# Mutations in a minibinder against an actinomycete dihydrofolate reductase family protein

The binder, a 64-residue helical miniprotein, covered a surface of loops and a short helical stretch, mixing acidic and aromatic side chains, on a dihydrofolate reductase family protein from Actinomycetes. All structures and effects on binding were computed from a model of the interface, and none was measured.

Target sequence: MGRLIVQMQMSVDGYVEASDPTVSWQLWDWGADWPWDRPLRDRFNATFERADAILLSRPMVEEGYLAHWAGIADAMDAQSDFRFAHRITELDKVVLSSRPIVSHWERTTVVPGGFLAGVESLKADDRTYVTFGGVGFVSALIDVGAVDELELFINPAAAGGGRSIFPPRGIALELLESAGFASGIVVNRYRSAAARAPHSGRGRAAAADRASANIRNSVGVRPE

Starting binder: MQPFNAKQLEKILERPDLDDKTRALIKEMIDIFYELREQGGRDPELAEKYYKMDRELKKKVSSR

Modelled complex:
């Protein structure tokens, strides 16, 4: 069965996107100036070594994610702190999209048929997938029980409000690991697999509806 | 994990306390965002320009 890992930075108060976009809560903004301590950088990279594929939403592809990391991989040694950028270019990319996309990315497969069909497809193969956001996409994956592991980089800042990846009904998690790092980040790894809500399955249906709408309508698929 | 998207940029642009340089930066970023989307996010020079501009903007507006 396919396994899905979410790797994301998070504020201490549980948000991955601040309500006020000018609130600074992330120590690392994905740039070359990477202020994390080396053990933490190694932790981030290690997840890409466990992965067979990267799961992406159509908006992430269209917003330049792959081009950015390909550029970093071209500029940086494969044995550097940015070795994960090389892994991003080497791994198979799987894109969930309810609509055709114009993409010529190497090693990139578009899985059609909407969100639920895409989730069924990835669970039917034997690969380990990693995904990184956005918040709507990951929230929908969690809500349908597709996420097996969460690797959360808890930054030493509160966002004061924003968007959570967790469903409003709540979910229970099993702690796999918690470690603090010199840069002030705590990494928490949780098992979320098969952790069905202790409530009814209605949350799963609602999440699928939100995810489908989010894929189709988020980030404006219409040029104007 | 991500640069600002166009919706976030438009929200920042509504602030009354932006100087002219920051306002111009935001407007240019919005244009680049839509250009990236039109080409499917494939242009590495344009994507890197956007990421650099995002880091510059965050320094200008996030100094708290």
């Amino acid at each position: 069965m396919g396994r899905l890992i979410v790797q994301m930075q998070m504020s201490v108060d549980g948000y991955v996107e601040a309500s006020d976009p000018t609130v600074s809560w992330q120590l690392w903004d994905w740039g070359a100036d990477w202020p994390w301590d080396r053990p933490l950088r190694d932790r981030f990279n290690a997840t890409f070594e466990r992965a067979d594929a990267i799961l992406l939403s159509r908006p992430m592809v269209e917003e330049g994610y792959l081009a950015h990391w390909a550029g970093i991989a071209d500029a940086m040694d494969a044995q550097s702190d940015f070795r994960f950028a090389h892994r991003i270019t080497e791994l198979d990319k799987v894109v969930l999209s309810s609509r055709p996309i114009v993409s010529h990315w190497e090693r990139t497969t578009v899985v059609p048929g909407g969100f639920l069909a895409g989730v069924e497809s990835l669970k039917a193969d034997d690969r380990t997938y990693v995904t990184f956001g956005g918040v709507g996409f990951v929230s929908a994956l969690i809500d349908v029980g597709a996420v097996d592991e969460l690797e959360l980089f808890i930054n030493p800042a509160a966002a004061g409000g924003g968007r959570s990846i967790f469903p409003p009904r709540g979910i229970a998690l099993e702690l796999l690991e918690s470690a603090g790092f010199a840069s002030g980040i705590v990494v928490n790894r949780y098992r979320s697999a098969a952790a069905r809500a202790p409530h009814s399955g209605r949350g799963r249906a609602a999440a699928a509806d939100r995810a489908s709408a989010n894929i189709r309508n988020s980030v404006g698929v219409r040029p104007e | 994990m991500q640069p600002f998207n166009a919706k976030q940029l438009e929200k920042i642009l509504e602030r009354p306390d932006l100087d002219d340089k920051t306002r111009a930066l935001i407007k240019e970023m919005i244009d680049i965002f839509y250009e990236l989307r039109e080409q499917g996010g494939r242009d590495p020079e344009l994507a890197e320009k956007y990421y650099k501009m995002d880091r510059e903007l965050k320094k200008k507006v996030s100094s708290r």

Each round was compared with the best design so far, the parent sequence. Mutated residues belong to the binder, and the residues they touched belong to the target.

## Round 1

Lysine was put in place of Arg15, a loop residue that hydrogen-bonded to and rested against Thr22. The predicted effect was positive, and the mutation was carried forward. Lys15 still touched Thr22 and formed a salt bridge with Asp20, although this charge pairing need not have caused the gain.

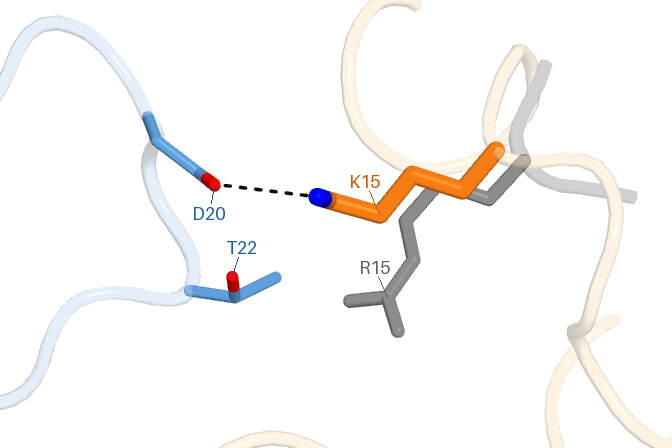
Lysine in place of Arg15 near target Asp20 and Thr22, with the old side chain gray, the new one orange and target residues blue. Dashes in these pictures mark polar contacts in a single prediction; a bond that most other predictions lack is treated as absent in the text.

## Round 2

The third helix received asparagine in place of Ala47, which lay against Gly64, and phenylalanine in place of Tyr51, which lay against His68. Computed binding went down sharply. The pose shifted, leaving Asn47 without a steady partner and Phe51 only grazing His68. Either mutation may have unseated the helix.

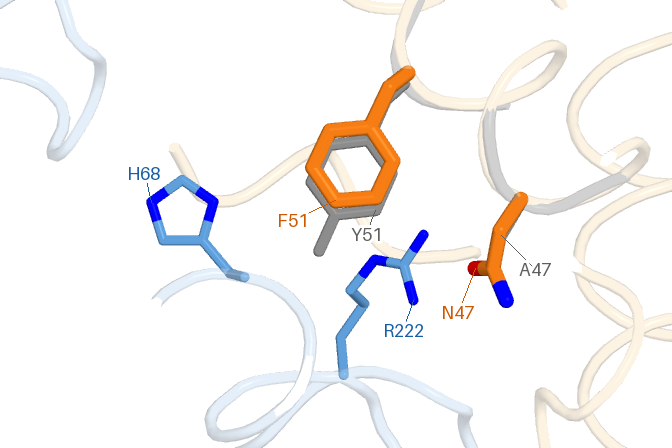
Phenylalanine and asparagine in place of Tyr51 and Ala47, near target His68 and Arg222, with the old binder superposed on the new pose.

## Round 3

This round placed tyrosine in place of Phe4, glutamine in place of Pro44 and methionine in place of Glu48. Phe4 had rested on Pro21, Pro44 had skimmed Ala67, and Glu48 had no steady partner. The combination was computed to be favorable and became the parent sequence.

Tyr4 added a hydrogen bond to the Pro21 backbone. Gln44 lay across Ala67, Ala70 and Gly71 and hydrogen-bonded to Asp74, while Met48 covered Gly71. Fuller coverage of this target helix, whose small residues leave room for long side chains, plausibly helped, though no mutation was tested alone.

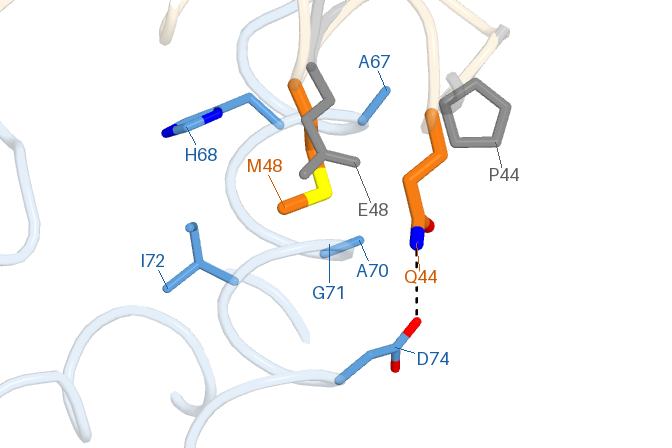
Glutamine and methionine in place of Pro44 and Glu48, beside target Ala67, Ala70, Gly71 and Asp74.

## Round 4

Two loop positions received phenylalanine in place of Gln2, which contacted Met60, and tyrosine in place of Gly40, which brushed Glu62, Trp105 and their neighbors. The variant was a far poorer predicted binder. It could not be placed reliably on the target, perhaps because one of the rings lacked room.

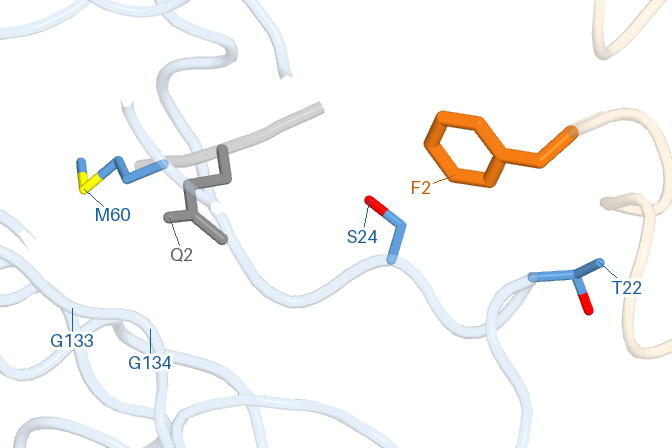
Phenylalanine in place of Gln2, overlaid on the earlier pose near target Thr22, Ser24 and Met60.

## Round 5

Isoleucine was tried in place of Tyr51, which leaned on His68, and histidine in place of Ser63, at the fringe of Thr22 to Ser24. The predicted effect was strongly negative. Ile51 still reached His68 and His63 hardly met Thr22, but the pose moved. Loss of the tyrosine may have mattered, as in round 2, though neither round isolated it.

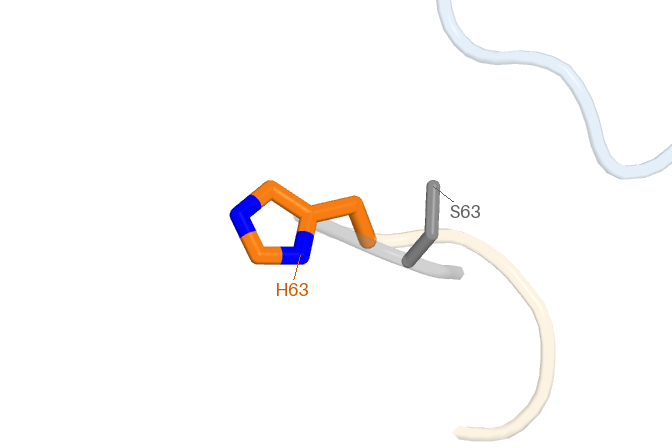
Histidine in place of Ser63, with the old binder superposed on the new pose and no target residue close enough to draw.

## Round 6

Phenylalanine returned in place of Tyr4, which had packed against Pro21 and hydrogen-bonded to its backbone, and isoleucine went in place of Val61, which touched Thr22. The pair was predicted to strengthen binding and was kept.

Both retained their packing partners, though the hydrogen bond disappeared. In a shifted pose, binder Arg55 formed a salt bridge with target Asp29, and the backbone of binder Gly40 hydrogen-bonded to target Trp105. These distant gains may have outweighed the lost bond.

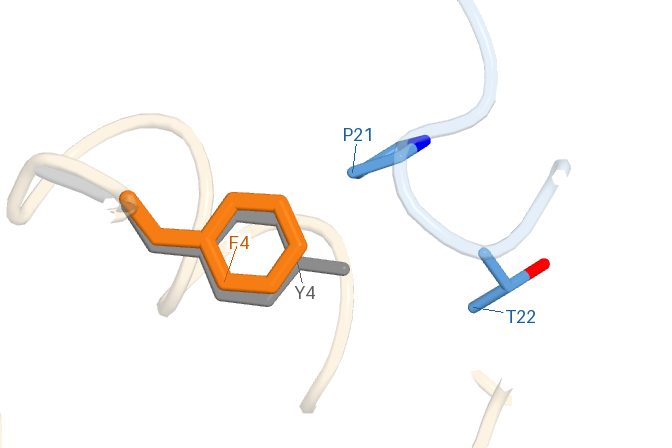
Phenylalanine in place of Tyr4, beside target Pro21 and Thr22.

## Round 7

The first helix received glutamate in place of Gln8, which only grazed Glu17 and Pro21. Computed binding fell steeply. Glu8 sat against the like-charged Glu17, suggesting repulsion, and the binder's Gly40 hydrogen bond and Arg55 salt bridge were both lost.

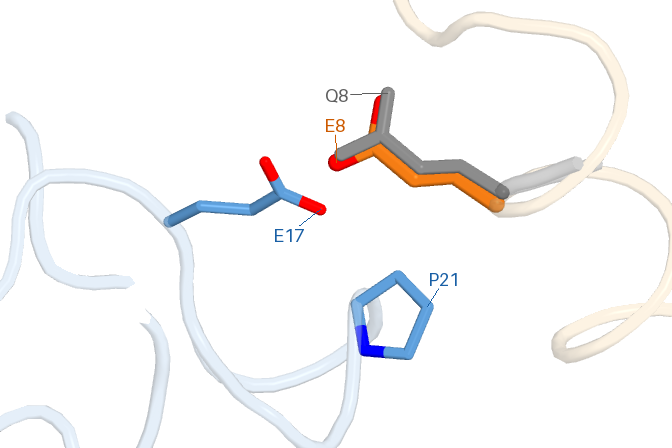
Glutamate in place of Gln8, near target Glu17 and Pro21.

## Round 8

Tyrosine was introduced in place of Lys11, which hydrogen-bonded to the Ser19 backbone and lay on Pro21. The predicted effect was neutral, and the parent sequence stayed. Tyr11 rested on Asp20 and Pro21, so ring packing may have offset the missing hydrogen bond.

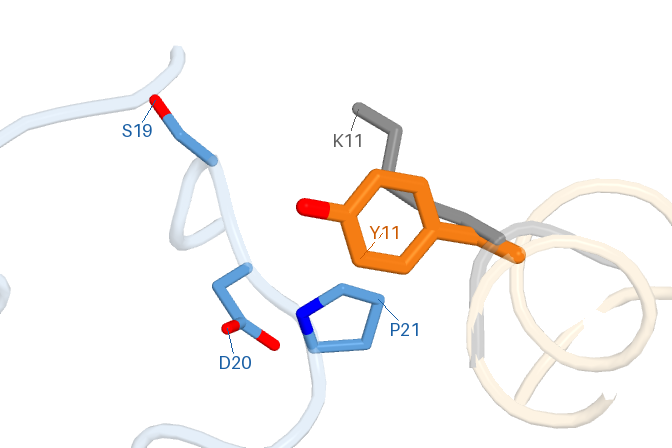
Tyrosine in place of Lys11, beside target Ser19, Asp20 and Pro21.

## Round 9

Arginine went in place of Gln8, at the edge of Glu17 and Pro21, and methionine in place of Ala47, by then nestled against Gly64, Ala67 and His68. The pair was computed to be highly unfavorable. Arg8 reached Pro21 and Met47 kept the alanine's partners, but the pose shifted, and binder Phe4 and Ile12 left target Pro21 and Thr22, respectively. Added bulk at either site could have been responsible.

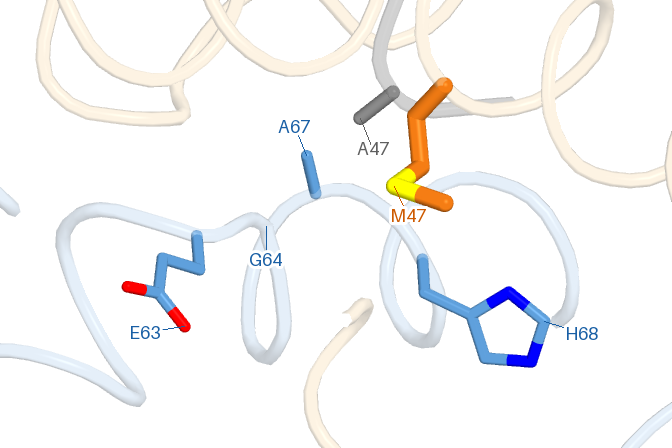
Methionine in place of Ala47, among target Glu63, Gly64, Ala67 and His68.

## Round 10

Valine was tested in place of Lys15, which paired with Asp20 and touched Thr22. Computed binding was essentially unchanged, and lysine was retained. Val15 made no salt bridge and scarcely reached Thr22. The bridge thus appeared dispensable, and the gain in round 1 may have owed more to removing arginine.

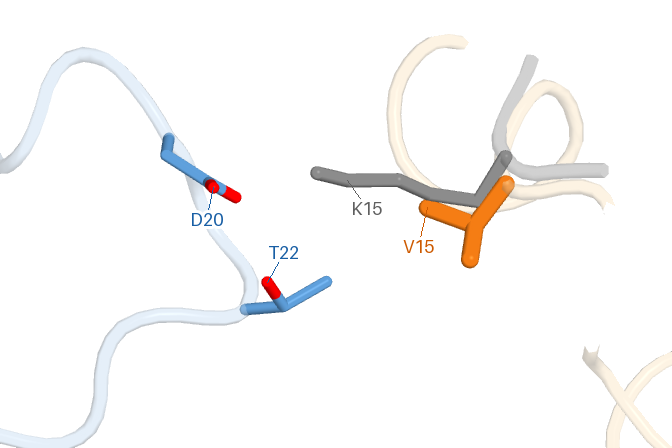
Valine in place of Lys15, near target Asp20 and Thr22.

## Round 11

The mutations were isoleucine in place of Phe4, valine in place of Asp43 and threonine in place of Gln44. Phe4 had rested on Pro21, Asp43 had skimmed Ala67, and Gln44 had contacted Ala67, Gly71 and Asp74. Together they were predicted to weaken binding greatly. No dependable pose emerged. Threonine was probably too short to reach Asp74, but the three effects could not be separated.

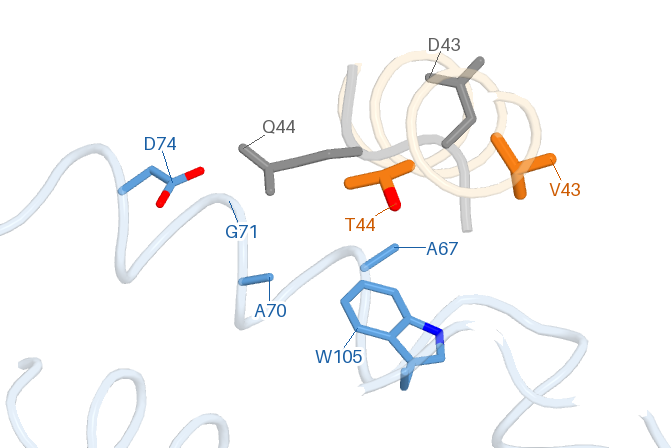
Threonine and valine in place of Gln44 and Asp43, near target Ala67, Gly71 and Asp74.

## Round 12

Lysine alone was put in place of Ala47, which faced Gly64, Ala67 and His68. This gave a much poorer predicted binder. The pose was different, with Lys47 against Ser19, Asp20 and Pro21, suggesting that a long, charged side chain did not fit the snug original site.

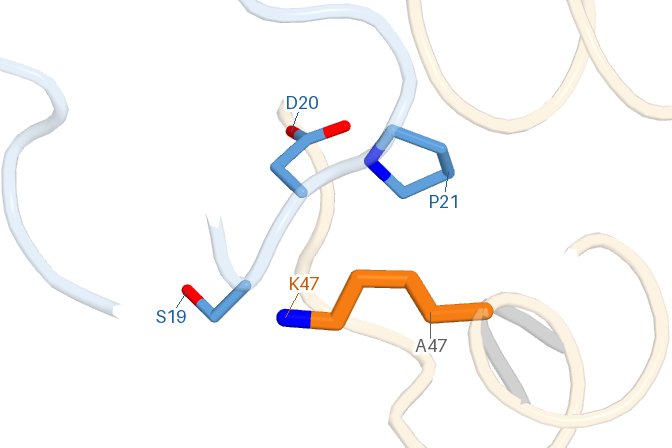
Lysine in place of Ala47, near target Ser19, Asp20 and Pro21, with the old binder superposed on the new pose.

## Round 13

Proline was next tried in place of Ala47, at the same site on Gly64, Ala67 and His68. The predicted effect was negative. Pro47 kept the first two partners but lost His68, and binder Arg42 left target Trp105. Although compact, proline lacks a backbone NH and may have distorted the helix.

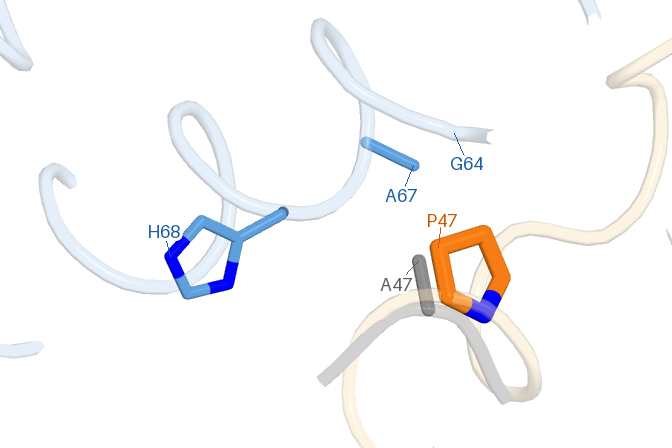
Proline in place of Ala47, beside target Gly64, Ala67 and His68.

## Round 14

Valine went back in place of Ile61, which touched Thr22. Computed binding stayed about level, and isoleucine remained in the parent sequence. Val61 made the same contact, which pointed to the return of Phe4 as the likelier source of the gain in round 6.

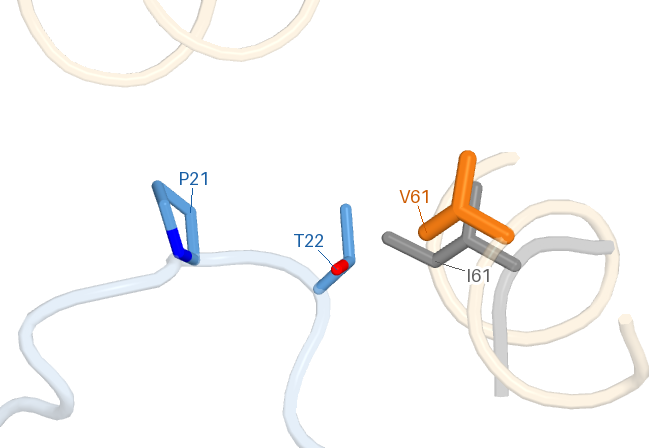
Valine in place of Ile61, near target Pro21 and Thr22.

## Round 15

This round combined glutamine in place of Met1, aspartate in place of Leu36 and glutamate in place of Ala47. Met1 had packed among Gln9, Trp28 and Phe44, with a backbone hydrogen bond to Gln26. Leu36 had brushed Glu62 and Glu63, and Ala47 had faced Gly64, Ala67 and His68. The set was computed to be very unfavorable. The model found no reliable pose, possibly because of lost nonpolar packing or new acids near the target's glutamates.

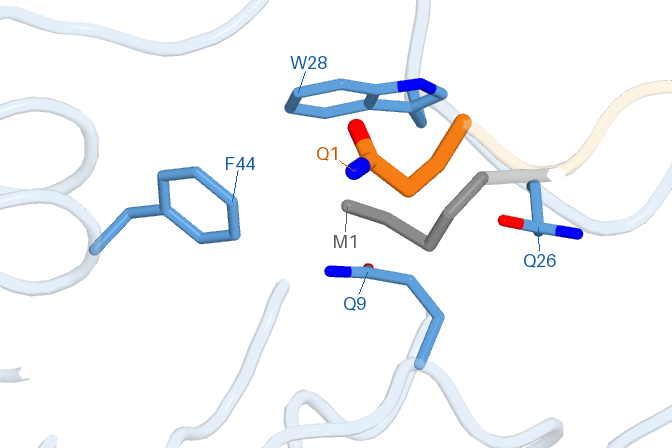
Glutamine in place of Met1, overlaid on the earlier pose among target Gln9, Gln26, Trp28 and Phe44.

## Round 16

Tyrosine was put in place of Leu36, alanine in place of Gly41 and phenylalanine in place of Asp43. Leu36 had bordered Glu62 and Glu63, Gly41 had shared a backbone hydrogen bond with Glu62, and Asp43 had grazed Ala67. Computed binding went far down. The binder's placement became uncertain, perhaps because its loop needed glycine's flexibility or could not accommodate nearby rings.

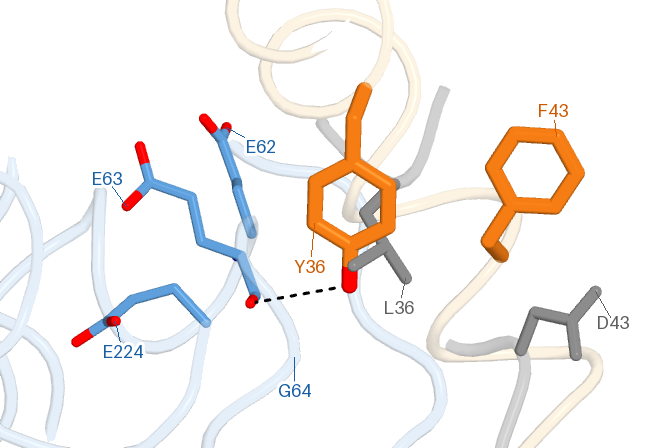
Tyrosine and phenylalanine in place of Leu36 and Asp43, near target Glu62, Glu63 and Gly64.

## Round 17

The binder received histidine in place of Gln8, asparagine in place of Arg37 and isoleucine in place of Gly40. Gln8 had skirted Glu17 and Pro21, Arg37 had lain against Glu62 and Glu63, and the Gly40 backbone had hydrogen-bonded to Trp105. The trio was predicted to weaken binding severely. No pose could be trusted. Removing a positive charge beside the glutamates or crowding the loop may have contributed.

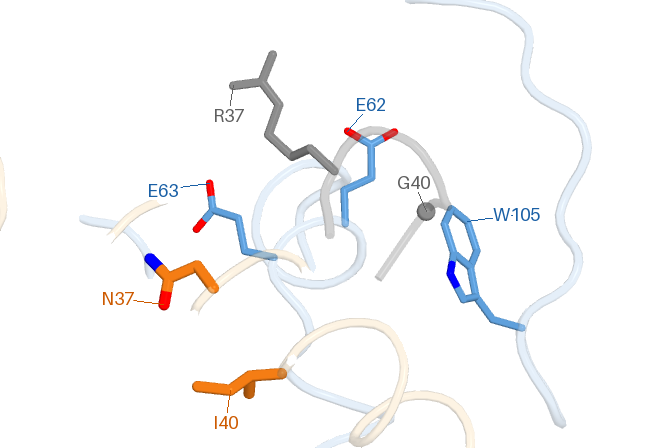
Asparagine and isoleucine in place of Arg37 and Gly40, overlaid on the earlier pose near target Glu62, Glu63 and Trp105.

## The best design and what the predictions favored

The round 6 design was best overall, a far better predicted binder than the start, with a confidently modelled interface. It differed from the start by Lys15, Gln44, Met48 and Ile61.

Final binder: MQPFNAKQLEKILEKPDLDDKTRALIKEMIDIFYELREQGGRDQELAMKYYKMDRELKKKISSR

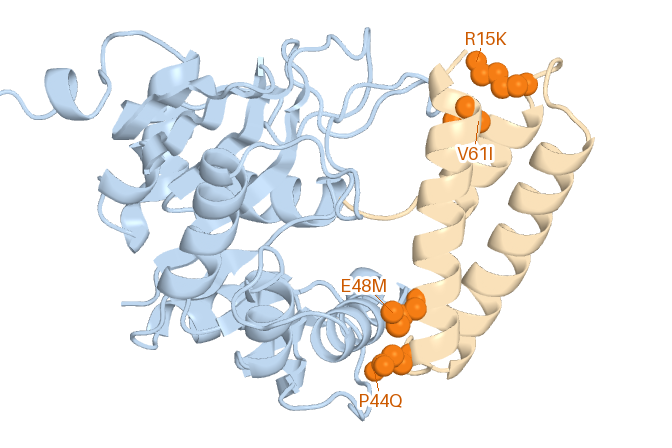
The final complex, with the target pale blue, the binder pale orange and side chains that differ from the start as orange spheres.

The predictions favored a binder helix lying close along the target from Gly64 to Asp74. Binder position 47 was best left as alanine, with long, uncharged Gln44 and Met48 covering target Gly71, Gln44 reaching target Asp74, and aromatic Tyr51 on target His68. The binder's Gly40 and Gly41 offered backbone hydrogen bonds to target Trp105 and Glu62, while its Arg37 and Arg55 met acidic patches. Nonpolar binder residues Met1 and Phe4 sat on target Trp28 and Pro21, respectively. Support for most of these positions came from modelled contacts and combined mutations.

Binder positions 11, 15 and 61 each tolerated an alternative. The clearest predicted liabilities were an acid at binder position 8, beside target Glu17, and lysine or proline at position 47. Replacing the loop glycines or Tyr51 also appeared risky, though these were only ever changed alongside other residues.